User: The target is a DUF2188 domain-containing protein.

Target sequence: MADDYWATKHPNGWQVKGAGNERATSVHRTQADAWSEAKSRARASGGEAYLTKENGQIRERNTYGRDPRSTKG

Starting nanobody, numbered sequentially along the chain: QVQLVESGGGLVRTGGSLRLSCAASGSTLSDYDVKWYRQAPGLQREWIATIDTRGKAYYASSVEGRFTGSRENEETVYLYLNNLEPEDTAVYYCEVFTSGGIVSYWGQGTQVTVSS

Structure prediction before any mutation:
């Protein structure tokens, strides 16, 4: 089953969180590390990874789905 | 808080392999996700792998296909480093994580040096 992962600001750094989950899957001290793990987890599950700015707006999105018509942004 | 000990580093030639170990002081690792980081001279520490409690591993793109995380017993988590290159020279650290963001303290790390 494909899962989406979000890298967002956390009081202790940056968190990686599965879509719909209340608890972080991982917390990192830097945005770069959180984004890297979010992408790795999304890639493994065939979902999407989202990176937000500190204000919550989306900064980057990577799609790893198995749909051959998907376009990477 | 969990204190970890990293070991298994050393000097190896380009193309060589090493096995790093992560063990907790006075505890097992079976209930923790284990994360590996490295810090090369003059660079920031970077995440390279997570091995979850089920033994599934996730990797940074820079090491995927070359590094393999493994749970072979309840006491130790391993990171197999294959096809090493000079750019992999760094101090390697492990860290534990549970849901909700709890982390261990950084240990001394284990030095990996890859000669050309």
């Amino acid at each position: 089953m494909a899962d989406d992962y979000w890298a967002t600001k956390h009081p202790n750094g940056w968190q990686v969180k599965g879509a719909g989950n209340e608890r972080a899957t991982s917390v990192h001290r830097t945005q770069a590390d959180a984004w890297s793990e979010a992408k790795s987890r999304a890639r493994a599950s065939g979902g999407e990874a989202y990176l937000t700015k500190e204000n919550g707006q989306i900064r980057e999105r990577n799609t790893y789905g198995r749909d051959p018509r998907s376009t990477k942004g | 808080q969990v204190q970890l000990v990293e070991s298994g580093g050393g000097l190896v030639r380009t193309g060589g392999s090493l096995r790093l170990s992560c063990a907790a002081s006075g505890s097992t690792l079976s209930d923790y996700d284990v994360k590996w980081y490295r810090q090369a001279p003059g660079l920031q520490r970077e995440w390279i792998a997570t091995i979850d409690t089920r033994g599934k591993a996730y990797y940074a793109s820079s090491v995927e296909g070359r590094f393999t995380g493994s749970r072979e017993n309840e006491e130790t988590v391993y990171l197999y480093l294959n096809n090493l290159e000079p750019e992999d020279t760094a101090v390697y650290y492990c860290e534990v994580f549970t849901s909700g963001g709890i982390v261990s303290y950084w240990g001394q790390g284990t030095q990996v040096t890859v000669s050309s």

Expert: The structures and the binding outcomes discussed here all come from computation, and none is confirmed by measurement.

User: The first trial changes the nanobody at Y59M and F97Y. Is that a gain-of-affinity pair?

Expert: No, predicted affinity is essentially unchanged. CDR2 position 59 hydrogen-bonds to the target's S40 and R43 through its backbone, which methionine does just as tyrosine did. In CDR3, F97 packs against the target's T25, S26 and V27 strand, whereas Y97 packs on V27 alone and hydrogen-bonds to its backbone. Binder D33 also gains a salt bridge to target R41. The starting design remains the template that changes build on.

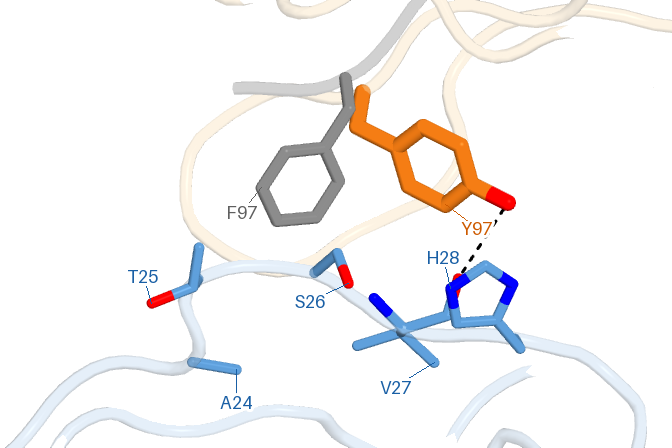
F97Y beside target residues A24 to H28, with the old side chain gray, the new one orange and the target's residues blue. In every panel, a dashed line is a polar contact in that particular model; a bond that most other predictions lack is treated as absent in the text.

User: If we make G100V and S104N in CDR3, do we lose affinity?

Expert: No, affinity is predicted to hold. Neither glycine nor valine at 100 has a steady target contact. S104 only grazes the target's R29, while the longer asparagine hydrogen-bonds to it, and binder I102 now packs on target V27. These additions bring no clear benefit, so the template stays.

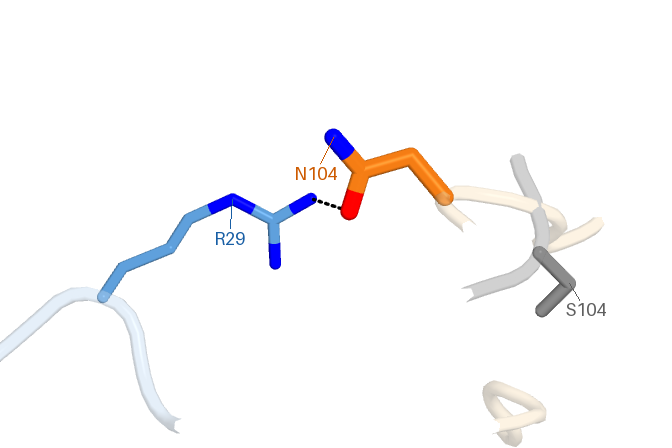
S104N beside the target's R29.

User: Assess whether the E95Y, F97L variant is likely to gain or lose affinity.

Expert: It is predicted to lose a great deal, and no reliable bound arrangement emerges. In the template, E95 forms a salt bridge with the target's R29 and F97 lies against its T25 to V27 strand. Removing the charge and shrinking the ring could each hurt, but this trial cannot separate them. Both are dropped.

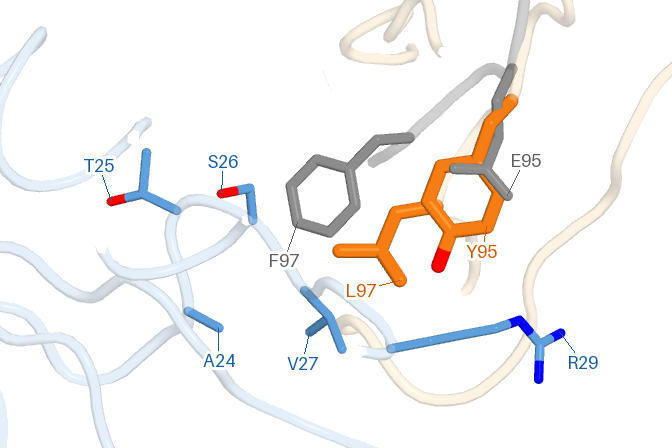
E95Y and F97L near the target's A24 to V27 and R29.

User: How is the thermodynamic favourability of binding affected by F97E alone?

Expert: It goes down sharply in the prediction, and the complex cannot be modelled with confidence. Glutamate replaces a ring that packs on the target's T25, S26 and V27. A plausible explanation is that a carboxylate is costly to strip of water beside this uncharged stretch. The template keeps F97.

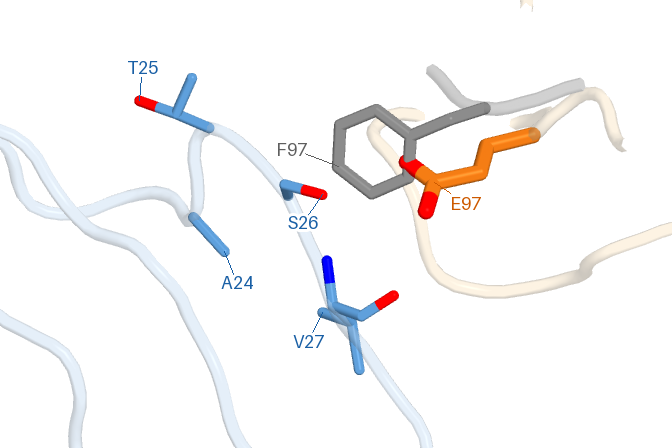
F97E laid onto the template's pose, beside the target's A24 to V27.

User: How would you characterise the impact of F97Y with S99T on the bound state?

Expert: The modelled bound state is about as stable as before. Y97 packs on the target's S26 and V27, giving up the T25 contact that phenylalanine has. At 99, threonine rests against target R23 just as serine does. These conservative changes seem tolerated, but neither is carried forward.

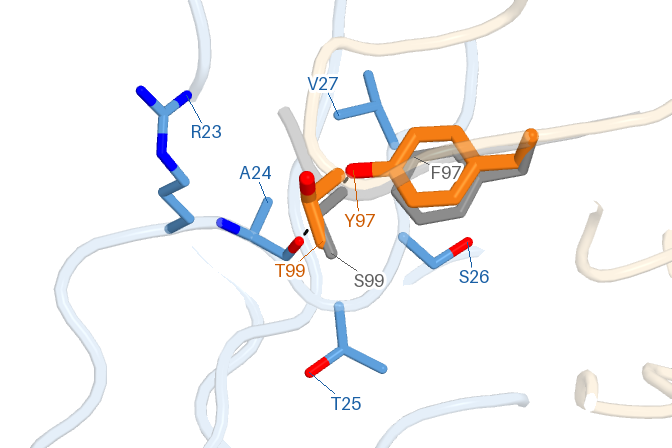
F97Y and S99T along the target's R23 to V27.

User: Is D33E with S99G on the nanobody a gain-of-affinity combination?

Expert: No, it reduces predicted affinity. In CDR1, D33 only brushes the target's T25 and R41, and the longer glutamate reaches R41 to form a salt bridge. Meanwhile G99 loses serine's packing on target R23 and merely skims A24. Lost packing or a floppier loop may outweigh the new bridge, though neither change is tested alone. The template stays.

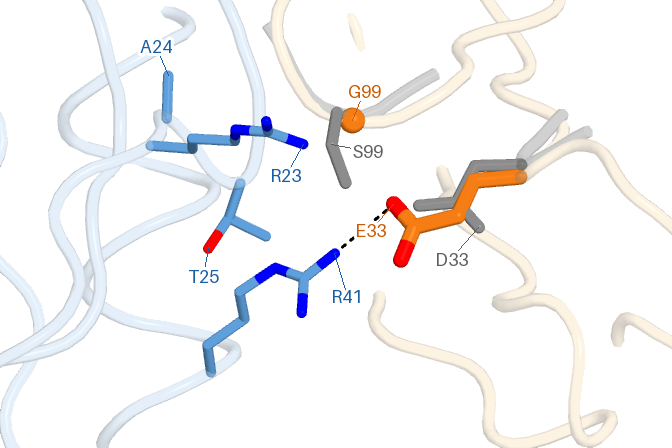
D33E and S99G near the target's R23, A24, T25 and R41.

User: If we make Y58H and S99D, do we lose affinity?

Expert: Yes, predicted affinity falls. Y58 in CDR2 covers S40, R41 and A44 on the target's helix, while the smaller histidine packs on and hydrogen-bonds to R41 alone. D99 loses the contact with target R23 despite their opposite charges. Binder S104 gains a hydrogen bond to target R29, but Y59 loses its bond to R43 and F97 leaves T25 and S26. The thinner packing may explain the loss, and both changes are discarded.

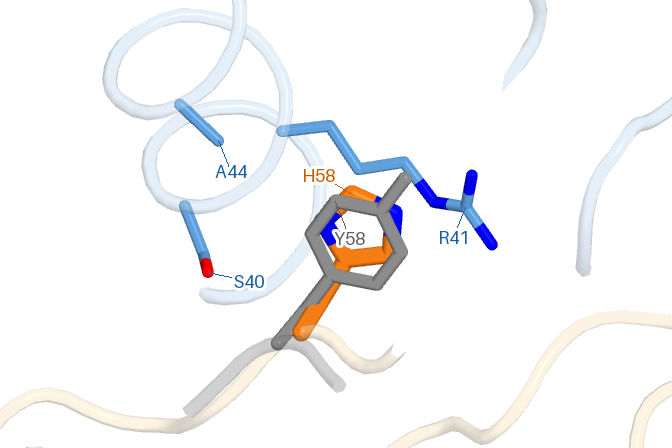
Y58H beside the target's S40, R41 and A44.

User: Assess whether Y58W with G101Y is likely to gain or lose affinity.

Expert: It is predicted to gain affinity. W58 packs on the target's S40 and R41, without tyrosine's A44 contact. In CDR3, G101 has no steady contact and Y101 only grazes target N12, while binder F97 loses its packing on T25 and V27. The contacts do not explain the gain, although a broad indole suits lying against an arginine. This variant becomes the template.

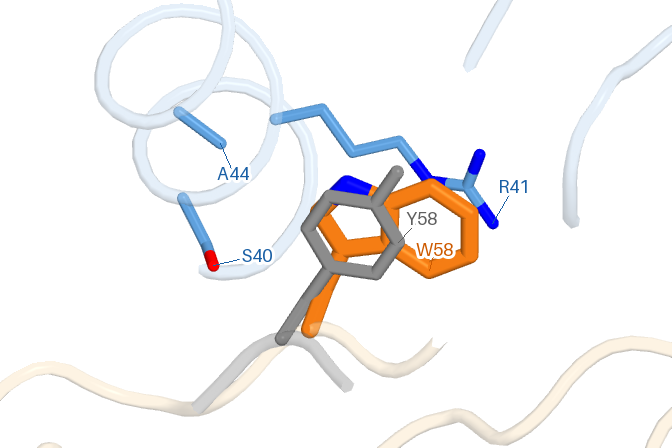
Y58W beside the target's S40, R41 and A44.

User: How do Y59F and F97Q affect the thermodynamic favourability of binding?

Expert: The predicted favourability goes up. F59 keeps the backbone hydrogen bonds to the target's S40 and R43. F97 by now packs only on target S26, and Q97 instead hydrogen-bonds to the V27 backbone. Unlike the glutamate tried earlier, glutamine is neutral and can donate hydrogen bonds.

Binder Y101 also gains packing on target A24 and hydrogen bonds to N12 and the A24 backbone, while E95 loses its salt bridge to R29. A better-seated CDR3 may be responsible, but neither change is isolated. Both join the template.

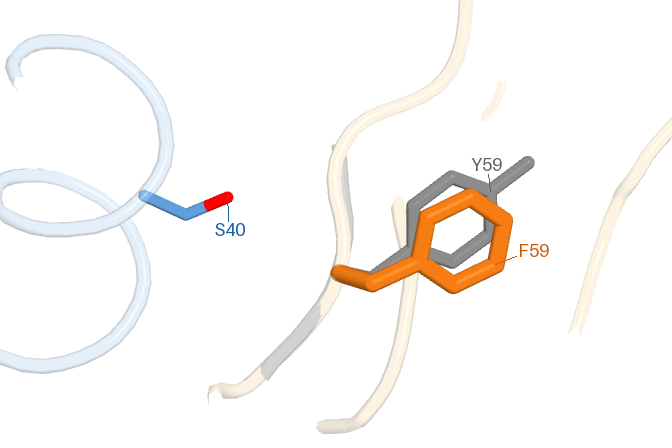
Y59F beside the target's S40.

User: What is the impact of G100D with Y101T on the bound state?

Expert: Its predicted stability is about the same. G100 only skims the target's H10 and N12, whereas D100 forms a salt bridge with R23. T101 gives up all of tyrosine's contacts: packing on target A24, S26 and V27, and hydrogen bonds to N12, A24 and T25.

Binder E95 regains its bridge to target R29, and binder R45 no longer sits near that like charge, but K35 loses packing on H28 and Q97 its bond to V27. Gains and losses may cancel, and the template stays.

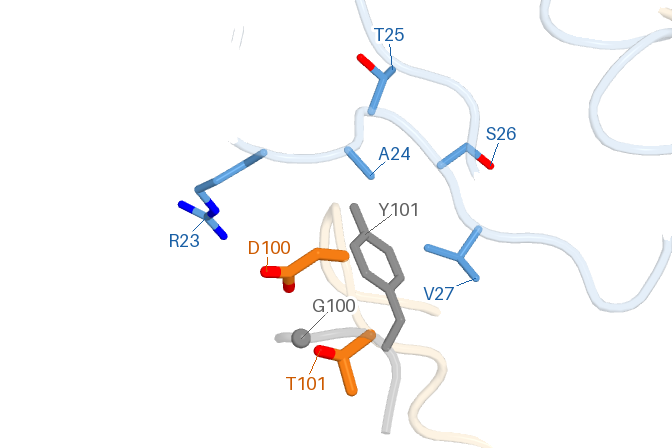
G100D and Y101T along the target's R23 to V27.

User: Is G100D with Y101S a gain-of-affinity pair?

Expert: No, predicted affinity hardly moves. Serine also loses the tyrosine's steady contacts, and here D100 forms no salt bridge, only brushing the target's H10, A24 and V27. Again binder K35 stops packing on target H28, and binder R45 is no longer close to target R29. The pair is not kept.

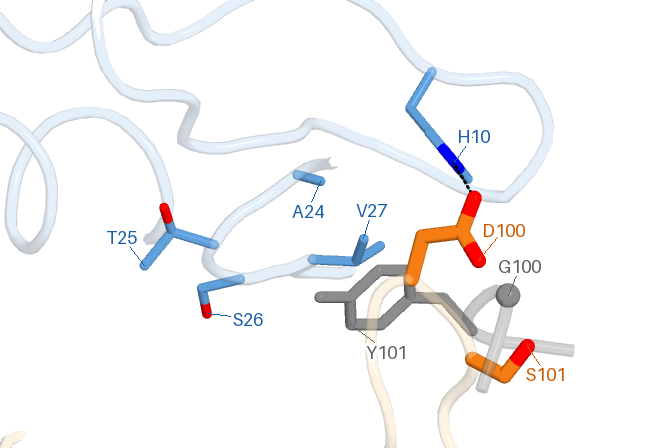
G100D and Y101S near the target's H10 and A24 to V27.

User: If we make G100D by itself, do we lose affinity?

Expert: No, we are predicted to gain it. D100 only grazes the target's N12 and R23, but neighbouring binder S99 gains a backbone hydrogen bond to R23. Aspartate may steady the loop or favourably place a negative charge near the arginine. Since the same change gives no net gain alongside T101 or S101, the tyrosine appears to contribute too. G100D enters the template.

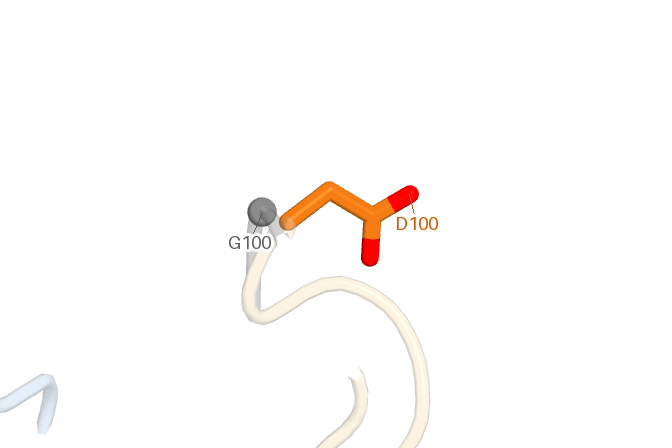
G100D, with no target residue close enough to be drawn.

User: Assess whether the nanobody's D33F variant is likely to gain or lose affinity.

Expert: A large loss is predicted. Both aspartate and phenylalanine make only glancing contact with the target's T25, and binder Y101 even gains packing on T25, so the contacts leave the loss unexplained. A bulky hydrophobic ring may simply suit this polar spot poorly. The template keeps D33.

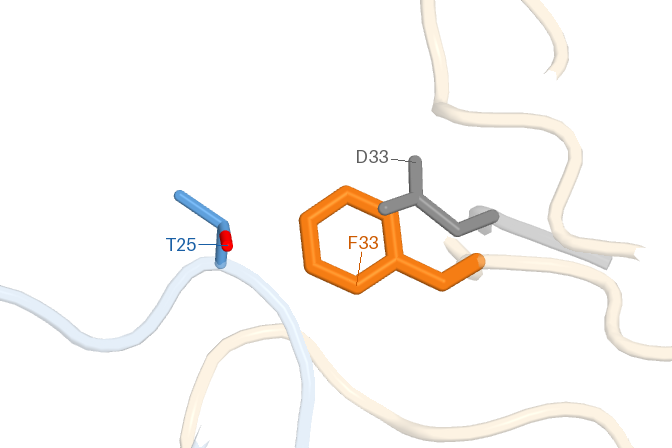
The nanobody's D33F beside the target's T25.

User: How is the favourability of binding affected by D33Q at that same position?

Expert: It is essentially unaffected in the prediction. Glutamine reaches far enough to hydrogen-bond to the backbone of target T25, which aspartate only brushes. This suggests that the position needs no negative charge, and that polarity or size accounts for the contrast with phenylalanine. The template is unchanged.

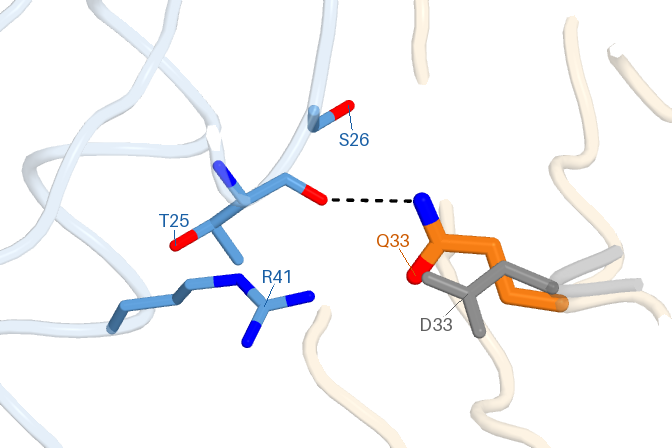
The nanobody's D33Q near the target's T25, S26 and R41.

User: How would you characterise the impact of Y101W on the bound state?

Expert: The modelled bound state is about equally stable. Y101 packs on the target's R23, A24, S26 and V27, and hydrogen-bonds to N12, R23 and the A24 and T25 backbone. Tryptophan loses those bonds but extends the packing to H10 and T25. Broader coverage seems to compensate, and Y101 stays.

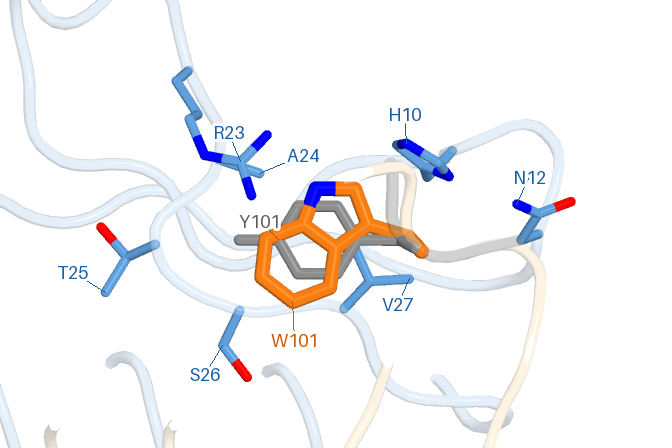
Y101W near the target's H10, N12 and R23 to V27.

User: Is W58Y with I102V a gain-of-affinity combination?

Expert: No, it greatly reduces predicted affinity. Y58 keeps the packing on the target's S40 and R41 and recovers A44, and binder D33 gains a salt bridge to R41. Valine at 102 skims target N12 just as isoleucine does. The contacts do not account for the drop. Together with the earlier gain from the pair containing Y58W, it hints that tryptophan matters, but I102V could also be responsible. Neither is kept.

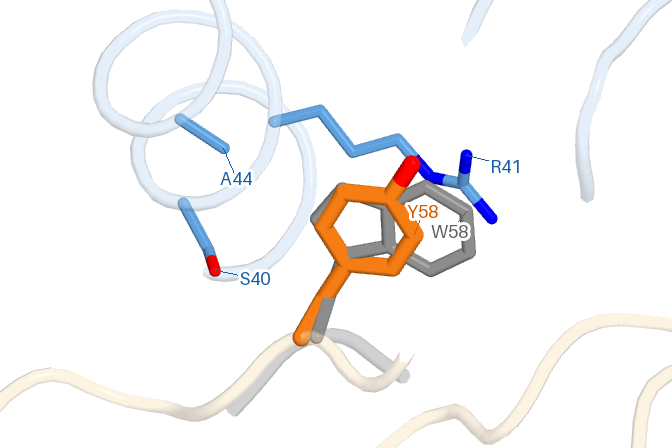
W58Y beside the target's S40, R41 and A44.

User: If we make T50Y and I102G, do we lose affinity?

Expert: Yes, predicted affinity falls steeply, and no dependable binding pose is found. T50 in CDR2 hydrogen-bonds to the target's E37, while I102 only grazes N12. Tyrosine may crowd a site suited to a small hydroxyl side chain, and glycine may loosen CDR3. Either could cause the loss, and the template stays.

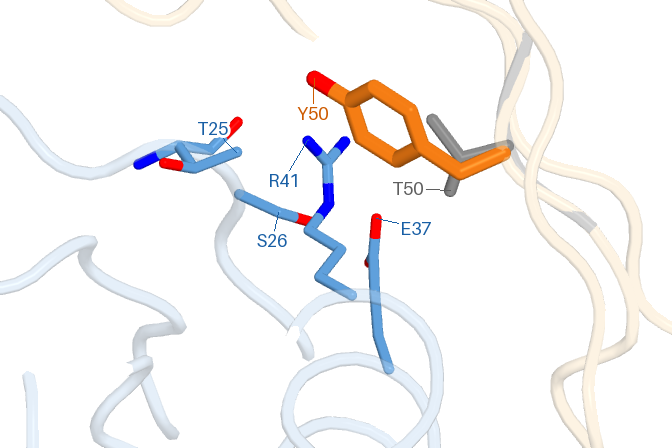
T50Y laid onto the template's pose, near the target's T25, S26, E37 and R41.

User: Assess whether D100Y is likely to gain or lose affinity.

Expert: It is predicted to lose affinity. Tyrosine packs on and hydrogen-bonds to the target's R23, which aspartate only brushes, and binder E95 regains its bridge to R29. However, binder S99 loses its backbone bond to R23, Y101 its bond to N12, and K35 its packing on H28. The ring seems to make its own contacts at the expense of others, so D100 stays.

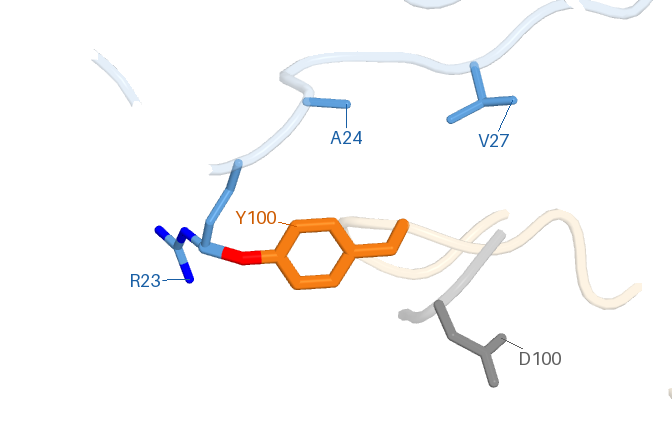
D100Y near the target's R23, A24 and V27.

User: Which design comes out best overall?

Expert: The template carrying Y58W, Y59F, F97Q, G100D and G101Y. It is predicted to bind far better than the starting nanobody, with a confidently modelled interface.

Final sequence: QVQLVESGGGLVRTGGSLRLSCAASGSTLSDYDVKWYRQAPGLQREWIATIDTRGKAWFASSVEGRFTGSRENEETVYLYLNNLEPEDTAVYYCEVQTSDYIVSYWGQGTQVTVSS

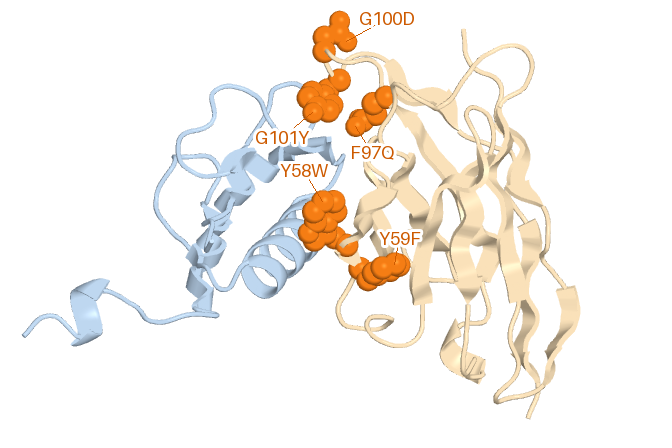
The final complex, with the target pale blue, the nanobody pale orange and the side chains that differ from the start as orange spheres.

User: What does this target want from a binder?

Expert: The predictions favor covering both its helix and its R23 to H28 stretch. On the helix, binder W58 packs on S40 and R41, and a large aromatic looks preferable there. Binder T50 hydrogen-bonds to E37, and position 59 bonds to S40 through its backbone, tolerating several side chains. Binder K35, Y37, W47 and E64, never varied here, hold the target's S26 to H28 and the helix.

Along the strand, the predictions favor tyrosine or tryptophan at binder 101, a neutral residue such as glutamine at 97, and aspartate at 100, with S99 bonding to target R23. Binder 33 is best left polar, as aspartate or glutamine.

They argue against glutamate at 97, phenylalanine at 33 and tyrosine at 100. Changing E95, T50 or I102, or putting glycine or aspartate at 99, also calls for caution, though that evidence comes only from paired changes. An extra hydrogen bond or salt bridge often brings no predicted gain, so each change is best judged by what happens across the whole interface.